Scientist: The starting design is this nanobody: EVQLQASGGGLVQPGGSLRLSCAASGIDSDFDIMSWYRQAPGKQREVVATIYDDGRTKYQDSVEGRFTISRDMAKNTVYLQMNSLKPEDTAVYFCNAEDFDSDYRQYWGQGTQVTVSS

Its target is major sperm protein isoform alpha from Ascaris suum: AQSVPPGDINTQPSQKIVFNAPYDDKHTYHIKITNAGGRRIGWAIKTTNMRRLSVDPPCGVLDPKEKVLMAVSCDTFNAATEDLNNDRITIEWTNTPDGAAKQFRREWFQGDGMVRRKNLPIEYNL

Here is the predicted structure of the unmutated complex.
Amino acid sequence: AQSVPPGDINTQPSQKIVFNAPYDDKHTYHIKITNAGGRRIGWAIKTTNMRRLSVDPPCGVLDPKEKVLMAVSCDTFNAATEDLNNDRITIEWTNTPDGAAKQFRREWFQGDGMVRRKNLPIEYNL
Amino acid sequence: EVQLQASGGGLVQPGGSLRLSCAASGIDSDFDIMSWYRQAPGKQREVVATIYDDGRTKYQDSVEGRFTISRDMAKNTVYLQMNSLKPEDTAVYFCNAEDFDSDYRQYWGQGTQVTVSS
């Protein structure tokens, strides 16, 4: 039998993450991630620029309707010299196995179960 | 419109205590996340303490055990109790609020100076 695809998530902000100049201070914002599906999910974050972008927490488990407020930080950088395009945060999520403890496990993403992804591009206002 | 007013800074000897307050006005609802930041001379602004809408708190390692963030929901005010103050705590302290009611909004208060010197 085929595995059940994971349901939707909602994010706020829903479309993109926006940082605002000046970039001589570290900026920290939060993203709200909500499990909008009917099953418990494991979720994890990937970023495109680990030198200046970081997240906390980077992974977790969400029951239906549960949310997490994840910090997203941008370290200082020189906006005149660095590439401001193509940065993004990717949220990956999958159903947890039936009966699994509520504790994130990386191996959930390495099996036959379907993994869904949502990209949140990063916009740097100047 | 929305304003955050930080107060309570001052000059204090090492080992002393201060309590910072940040009162919010011009807002229709409670903020989801409130934080204190600080910026020492010549340094980048850094987060010191955060309190979430479910009551969870997070602290920078260097202040954990000495500082306590709290909020008064009825007065829409966040506090930072700073105990066992050290010269390296000298900085301008800023409050910050985040709100998810209209997708996402962030607000900053004016800073309040804390100086710890013998």
């Amino acid at each position: 039998a085929q595995s059940v695809p994971p349901g939707d998530i909602n994010t706020q902000p829903s479309q993109k993450i926006v940082f605002n100049a000046p970039y001589d201070d570290k900026h920290t914002y939060h993203i709200k991630i909500t499990n909008a599906g009917g099953r418990r999910i494991g979720w994890a974050i990937k970023t495109t620029n680990m030198r200046r972008l970081s997240v906390d927490p980077p992974c977790g488990v969400l029951d239906p309707k549960e949310k997490v407020l994840m910090a997203v930080s941008c370290d200082t950088f020189n906006a005149a010299t660095e590439d401001l395009n193509n940065d993004r945060i990717t949220i990956e999520w999958t159903n947890t196995p039936d009966g699994a403890a509520k504790q994130f496990r990386r191996e959930w993403f390495q099996g036959d179960g379907m993994v869904r992804r949502k990209n949140l591009p990063i916009e740097y206002n100047l | 419109e929305v304003q955050l007013q930080a107060s309570g800074g001052g000059l204090v000897q090492p080992g002393g205590s201060l309590r910072l307050s940040c009162a919010a006005s011009g807002i229709d609802s409670d903020f989801d996340i409130m934080s204190w930041y600080r910026q020492a001379p010549g340094k980048q602004r850094e987060v010191v303490a955060t309190i979430y809408d479910d009551g969870r708190t997070k602290y920078q390692d260097s202040v954990e055990g000495r500082f306590t963030i709290s909020r008064d929901m009825a007065k829409n005010t966040v506090y930072l109790q700073m105990n066992s103050l050290k010269p390296e705590d000298t900085a301008v302290y800023f409050c910050n609020a985040e709100d998810f009611d209209s997708d996402y909004r962030q607000y900053w208060g004016q800073g309040t100076q804390v100086t710890v010197s013998s």

Numbering runs sequentially along each chain, with no antibody scheme. How does the nanobody sit?

Colleague: Its CDR3 lies along the target strand running from Thr28 to Lys32 and reaches the loop at Pro13 and Ser14. CDR1 and CDR2 meet target His30 and Leu69, and CDR2 forms salt bridges to target Lys67 and Asp56. All structures and binding outcomes here are computational estimates, with nothing measured.

Scientist: The first mutant combines p.Asp53Trp in CDR2 with p.Glu98Thr and p.Asp103Thr in CDR3. Asp53 pairs with target Lys67, Glu98 hydrogen-bonds to target His30, and Asp103 touches the Pro13 loop. What happens?

Colleague: It scores far below the starting design, which remains the parent sequence. No reliable binding position emerges. Removing these carboxylates plausibly costs polar anchors, though their roles can't be separated.

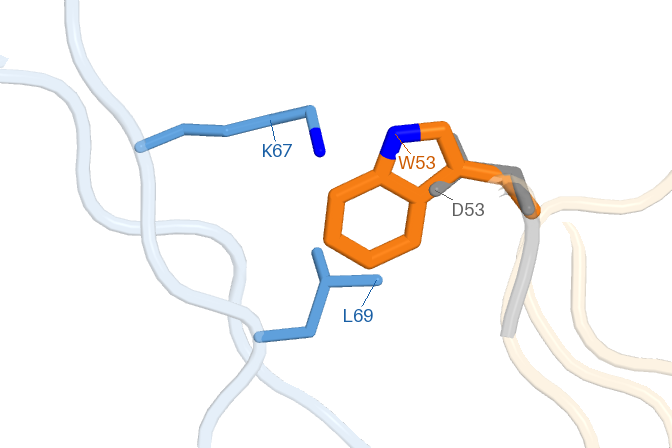
p.Asp53Trp near target Lys67 and Leu69, overlaid on the earlier pose, with old side chains gray, new ones orange and target residues blue. In every panel, a dashed line is a polar contact in that particular model; only those that persist from model to model count as bonds in the text.

Scientist: What about p.Ile33Val in CDR1 with p.Phe100Val in CDR3? Both old residues touch target His30 and Leu69, and Phe100 also meets Gln12, Ile31 and Lys32.

Colleague: The pair is predicted to improve binding and becomes the parent sequence. Val33 keeps target His30, while Val100 keeps His30, Lys32 and Leu69. Binder Asp101 gains a salt bridge to target Lys32, although Asp103 leaves the Pro13 loop. Smaller side chains may let the binder settle differently against the strand.

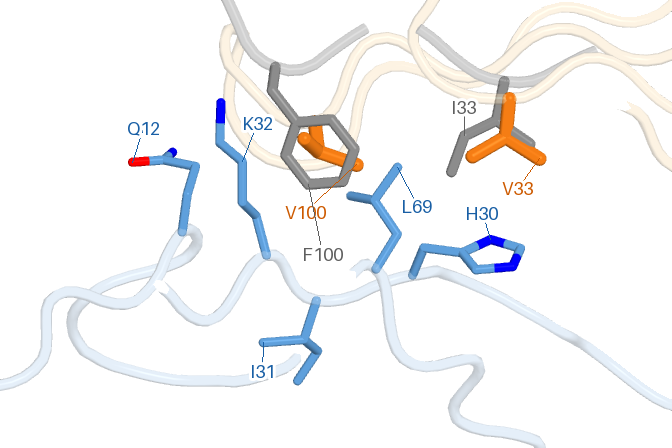
p.Phe100Val and p.Ile33Val around target His30, Lys32 and Leu69.

Scientist: Then come p.Asp101Gly and p.Ser102Glu. Asp101 holds that new salt bridge, and Ser102 has no lasting contact.

Colleague: This mutant outperforms the parent sequence in silico and replaces it. Gly101 only grazes the target, but Glu102 rests against target Pro13 and Ser14, hydrogen-bonding to the serine's side chain and backbone. Binder Asp32 takes over target Lys32. Glutamate's reach probably helps, perhaps aided by glycine's flexibility.

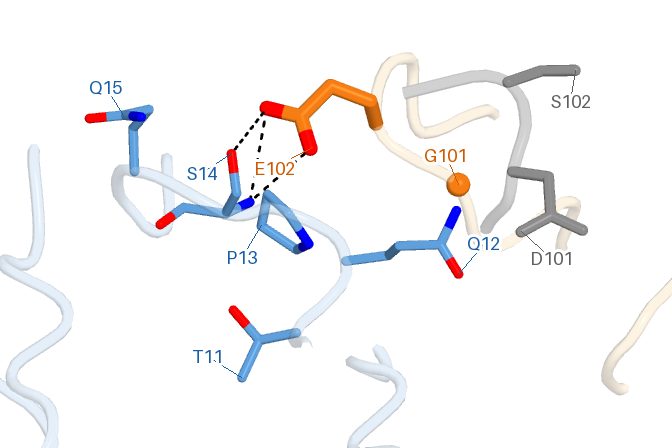
p.Ser102Glu and p.Asp101Gly beside target Gln12, Pro13 and Ser14, with the old binder overlaid on the new pose.

Scientist: And p.Phe31Asp in CDR1, with p.Asp99Leu and p.Asp103Glu? None of those residues currently keeps hold of the target.

Colleague: Together they are predicted to be advantageous, and all are carried forward. Asp31 bridges target Lys32 and Lys67, while binder Asp32 gives up its Lys32 and Leu69 contacts. Leu99 and Glu103 make no persistent contact, so an acid between the lysines is the likeliest explanation.

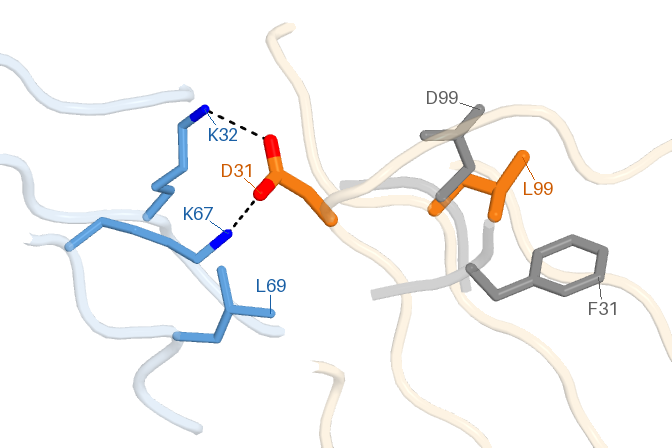
p.Phe31Asp and p.Asp99Leu with target Lys32, Lys67 and Leu69, the old binder overlaid on the new pose.

Scientist: How about p.Asp30Asn and p.Gly101Ile? Binder Asp30 brushes target Lys67, and Gly101 skims target Gln12 and Pro13.

Colleague: They are predicted to weaken binding sharply. Both new residues remain peripheral, and binder Glu102 loses its packing against target Ser14. Isoleucine may restrict the loop, or the lost charge may matter, but the contacts hardly explain so large a drop.

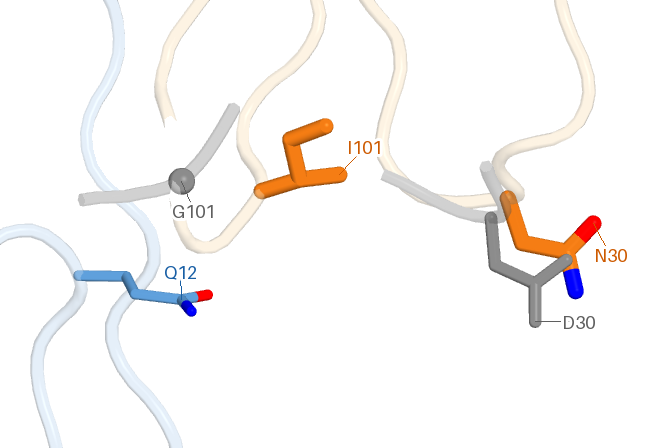
p.Gly101Ile and p.Asp30Asn, shown with target Gln12.

Scientist: Consider p.Tyr52Leu, p.Val100Thr and p.Gly101Gln. Tyr52 hydrogen-bonds to target His30 and touches Leu69, Val100 covers both plus Ile31 and Lys32, and Gly101 sits at the edge.

Colleague: The mutant underperforms badly in silico, with no dependable placement. Leucine cannot supply tyrosine's hydrogen bond, and threonine puts a hydroxyl into a packed spot. Either could contribute, as could losing glycine.

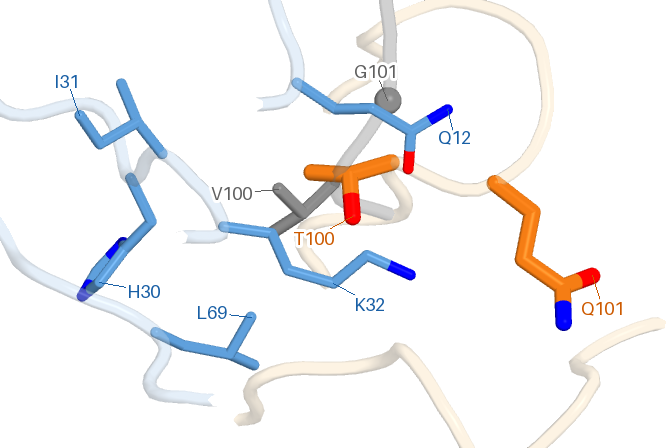
p.Val100Thr and p.Gly101Gln near target Gln12, His30 and Leu69, overlaid on the earlier pose.

Scientist: What of p.Val33Ile with p.Asp53Asn? Val33 leans on target His30, and Asp53 pairs with target Lys67.

Colleague: That scores far below the parent sequence. Ile33 regains target Leu69, but Asn53 holds nothing steadily. Asparagine keeps aspartate's shape without its charge, so the missing salt bridge is a reasonable suspect, though the extra bulk at 33 may also count.

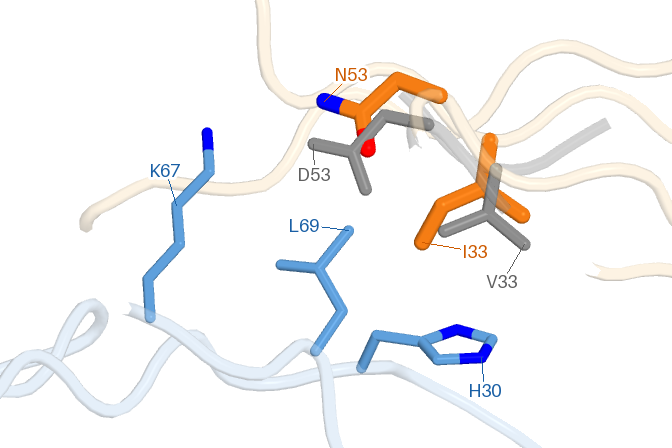
p.Val33Ile and p.Asp53Asn facing target His30, Lys67 and Leu69.

Scientist: Now p.Asp30Tyr, p.Asp31Phe and p.Glu98Phe. Asp30 is marginal, Asp31 bridges the target lysines, and Glu98 touches target Tyr29 while hydrogen-bonding to His30.

Colleague: These are predicted to be severely damaging. Tyr30 and Phe31 find no stable partner. Phe98 still lies against target Tyr29 and His30, but without the hydrogen bonds, and binder Tyr52 and Val100 also lose interactions with that histidine. Aromatic bulk seems a poor substitute for these polar contacts.

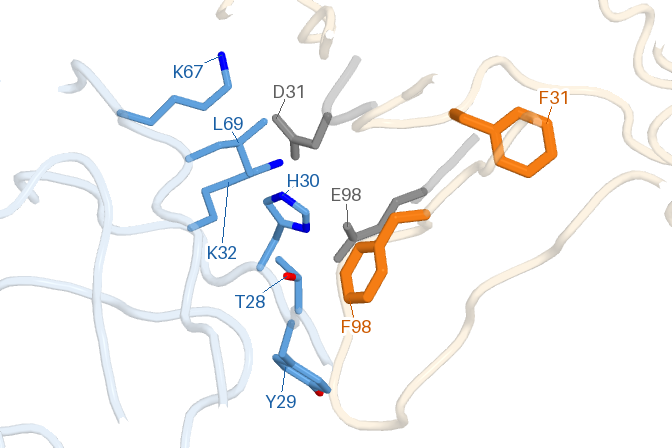
p.Glu98Phe and p.Asp31Phe with target Tyr29, His30, Lys32 and Lys67.

Scientist: And p.Arg56Lys, p.Lys58Ile and p.Gln106Leu? In CDR2, Arg56 hydrogen-bonds to the backbone of target Leu69 and Lys58 pairs with target Asp56. CDR3's Gln106 bonds to target Thr28's backbone and touches Tyr29.

Colleague: They are predicted to impair binding, so the parent sequence stays. Lys56 has no consistent contact, while Ile58 and Leu106 merely brush target Asp56 and Tyr29, respectively. The milder loss suggests that these outer polar links support the interface without being its core.

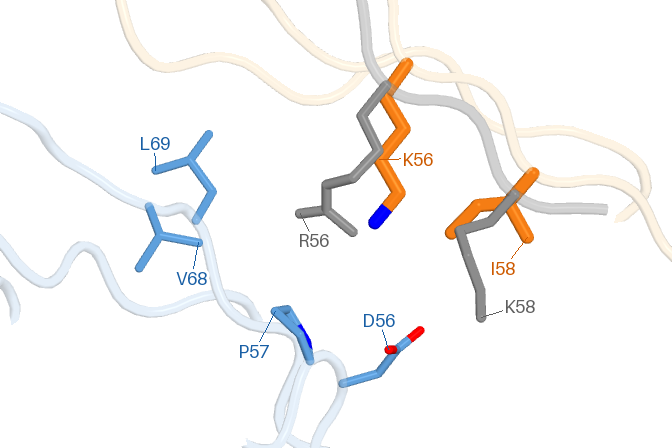
p.Arg56Lys and p.Lys58Ile beside target Asp56 and Leu69.

Scientist: What do p.Asp31Ile and p.Val33Thr do? Asp31 engages target Lys32 and Lys67, and Val33 contacts target His30.

Colleague: The mutant scores far lower, and its position is uncertain. Isoleucine cannot pair with lysines, and threonine makes a nonpolar contact more polar. Since earlier designs dock with phenylalanine at 31, the missing charge may not be the whole explanation.

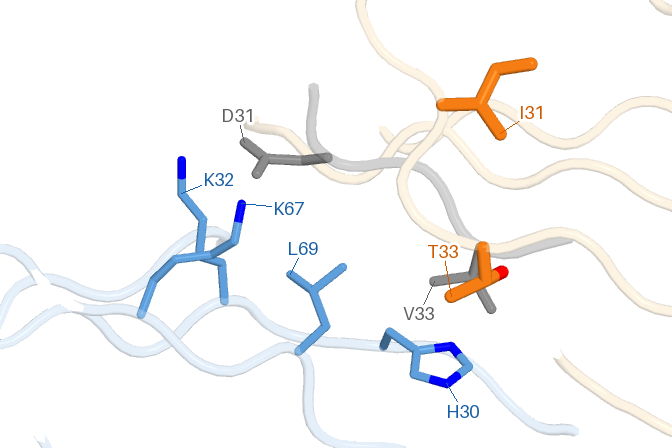
p.Asp31Ile and p.Val33Thr near target His30, Lys32 and Lys67, overlaid on the earlier pose.

Scientist: Take p.Tyr52Leu with p.Val100Phe and p.Gly101Ile. Tyr52 and Val100 share target His30 and Leu69, with Gly101 just reaching Gln12 and Pro13.

Colleague: It underperforms heavily in silico, again without a trustworthy arrangement. The starting design accommodates Phe100, so that residue alone need not prevent docking. Losing tyrosine's hydroxyl while crowding CDR3 may be too much.

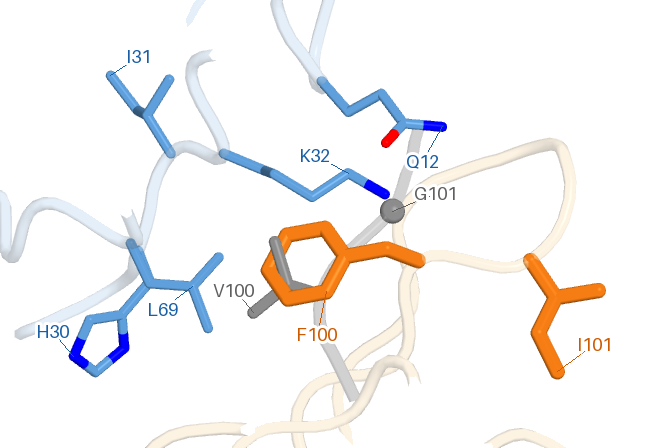
p.Val100Phe and p.Gly101Ile around target Gln12, His30 and Leu69.

Scientist: How do p.Met34Arg, p.Thr57Leu and p.Tyr104Ile fare? Met34 and Thr57 lack regular target contacts, while CDR3's Tyr104 rests on target Tyr29.

Colleague: They are predicted to strengthen binding, giving a new parent sequence. Ile104 keeps target Tyr29 and adds Val18, so a branched aliphatic side chain appears to suit that hydrophobic patch. Arg34 and Leu57 stay out of the interface, though indirect effects remain possible.

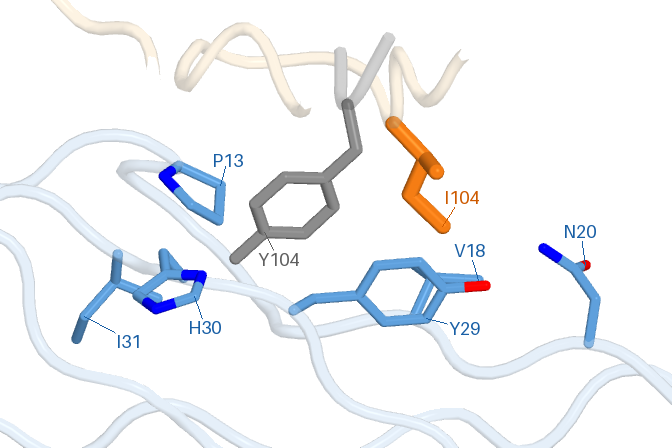
p.Tyr104Ile beside target Val18 and Tyr29.

Scientist: Then p.Val33Glu, p.Lys58Arg and p.Gly101Ala? Val33 touches target His30, Lys58 pairs with target Asp56, and Gly101 skirts the Pro13 loop.

Colleague: The mutant scores far below the parent sequence and docks differently. Glu33 meets target Gln12 and pairs with Lys32, while Arg58 and Ala101 hydrogen-bond to the backbones of target Ala36 and His30, respectively. A charge at the formerly nonpolar position 33 may drive the shift, and the new bonds apparently don't compensate.

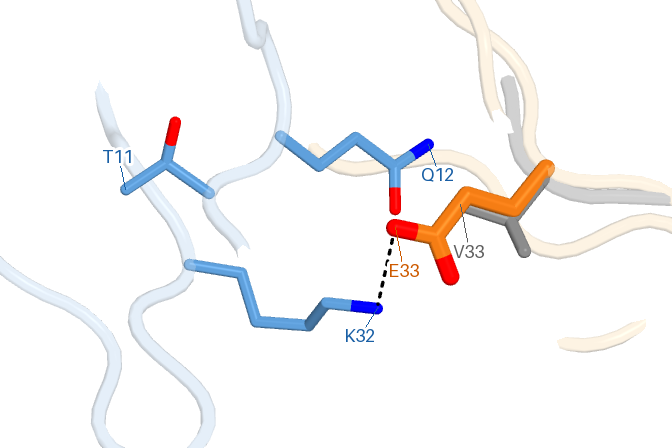
p.Val33Glu near target Thr11, Gln12 and Lys32, with the old binder overlaid on the new pose.

Scientist: What about p.Asp53Ile, p.Glu98Asn and p.Glu102Asn? Those acids engage target Lys67, His30 and Ser14, respectively.

Colleague: They are predicted to impair binding greatly. Ile53 loses the salt bridge, and Asn102 only skims the target. Asn98 retains the hydrogen bonds to target His30 but not the packing, while binder Ile104 and Gln106 lose their links to target Val18 and Thr28. Glutamate's length and charge may both help seat CDR3.

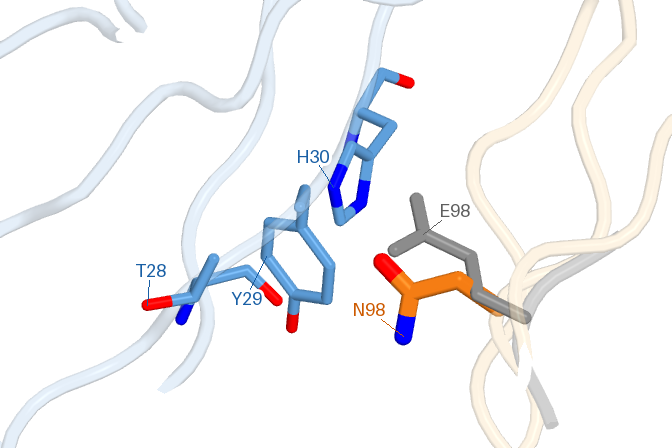
p.Glu98Asn against target Thr28, Tyr29 and His30.

Scientist: And p.Tyr52Asn, p.Val100Ile and p.Glu102Gln? Tyr52 and Val100 contact target His30 and Leu69, and Glu102 hydrogen-bonds to target Ser14.

Colleague: The combination is predicted to be very damaging. Asn52 and Ile100 keep target Leu69 but lose His30, with Ile100 touching Gln12 instead. Gln102 loses the hydrogen bonds despite matching glutamate's length, which hints that the target loop prefers a carboxylate.

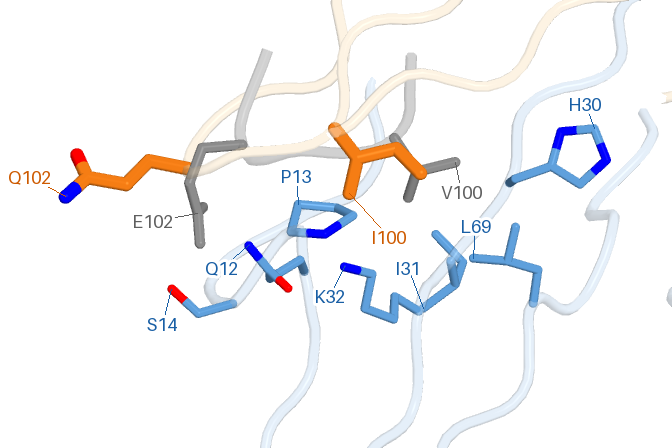
p.Val100Ile and p.Glu102Gln with target Gln12, Ser14, His30 and Leu69.

Scientist: Which design comes out best overall?

Colleague: The parent sequence that gains Arg34, Leu57 and Ile104. It also carries Asp31, Val33, Leu99, Val100, Gly101, Glu102 and Glu103, and it scores far above the start, with a confidently predicted interface: EVQLQASGGGLVQPGGSLRLSCAASGIDSDDDVRSWYRQAPGKQREVVATIYDDGRLKYQDSVEGRFTISRDMAKNTVYLQMNSLKPEDTAVYFCNAELVGEEIRQYWGQGTQVTVSS

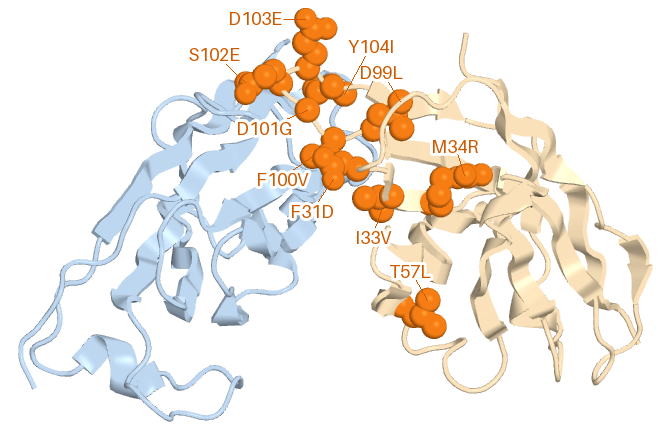
The final complex, with the target pale blue, the binder pale orange and side chains that differ from the start as orange spheres.

Scientist: So what does this target want from a binder?

Colleague: The predictions favor surrounding target His30 with hydrogen bonds from Tyr52 and Glu98 and compact nonpolar side chains at Val33 and Val100. They favor acids at binder positions 31 and 53 for the target's Lys32 and Lys67, glutamate at 102 for its Ser14 loop, and isoleucine at 104 for its Val18 and Tyr29. Binder Arg56, Lys58 and Gln106 add polar support at the edges.

Mutations always come in groups here, so individual preferences are inferences. Still, the predictions argue against neutralizing those interface acids, replacing Tyr52, making either valine larger or polar, or swapping Gly101 for something bulkier.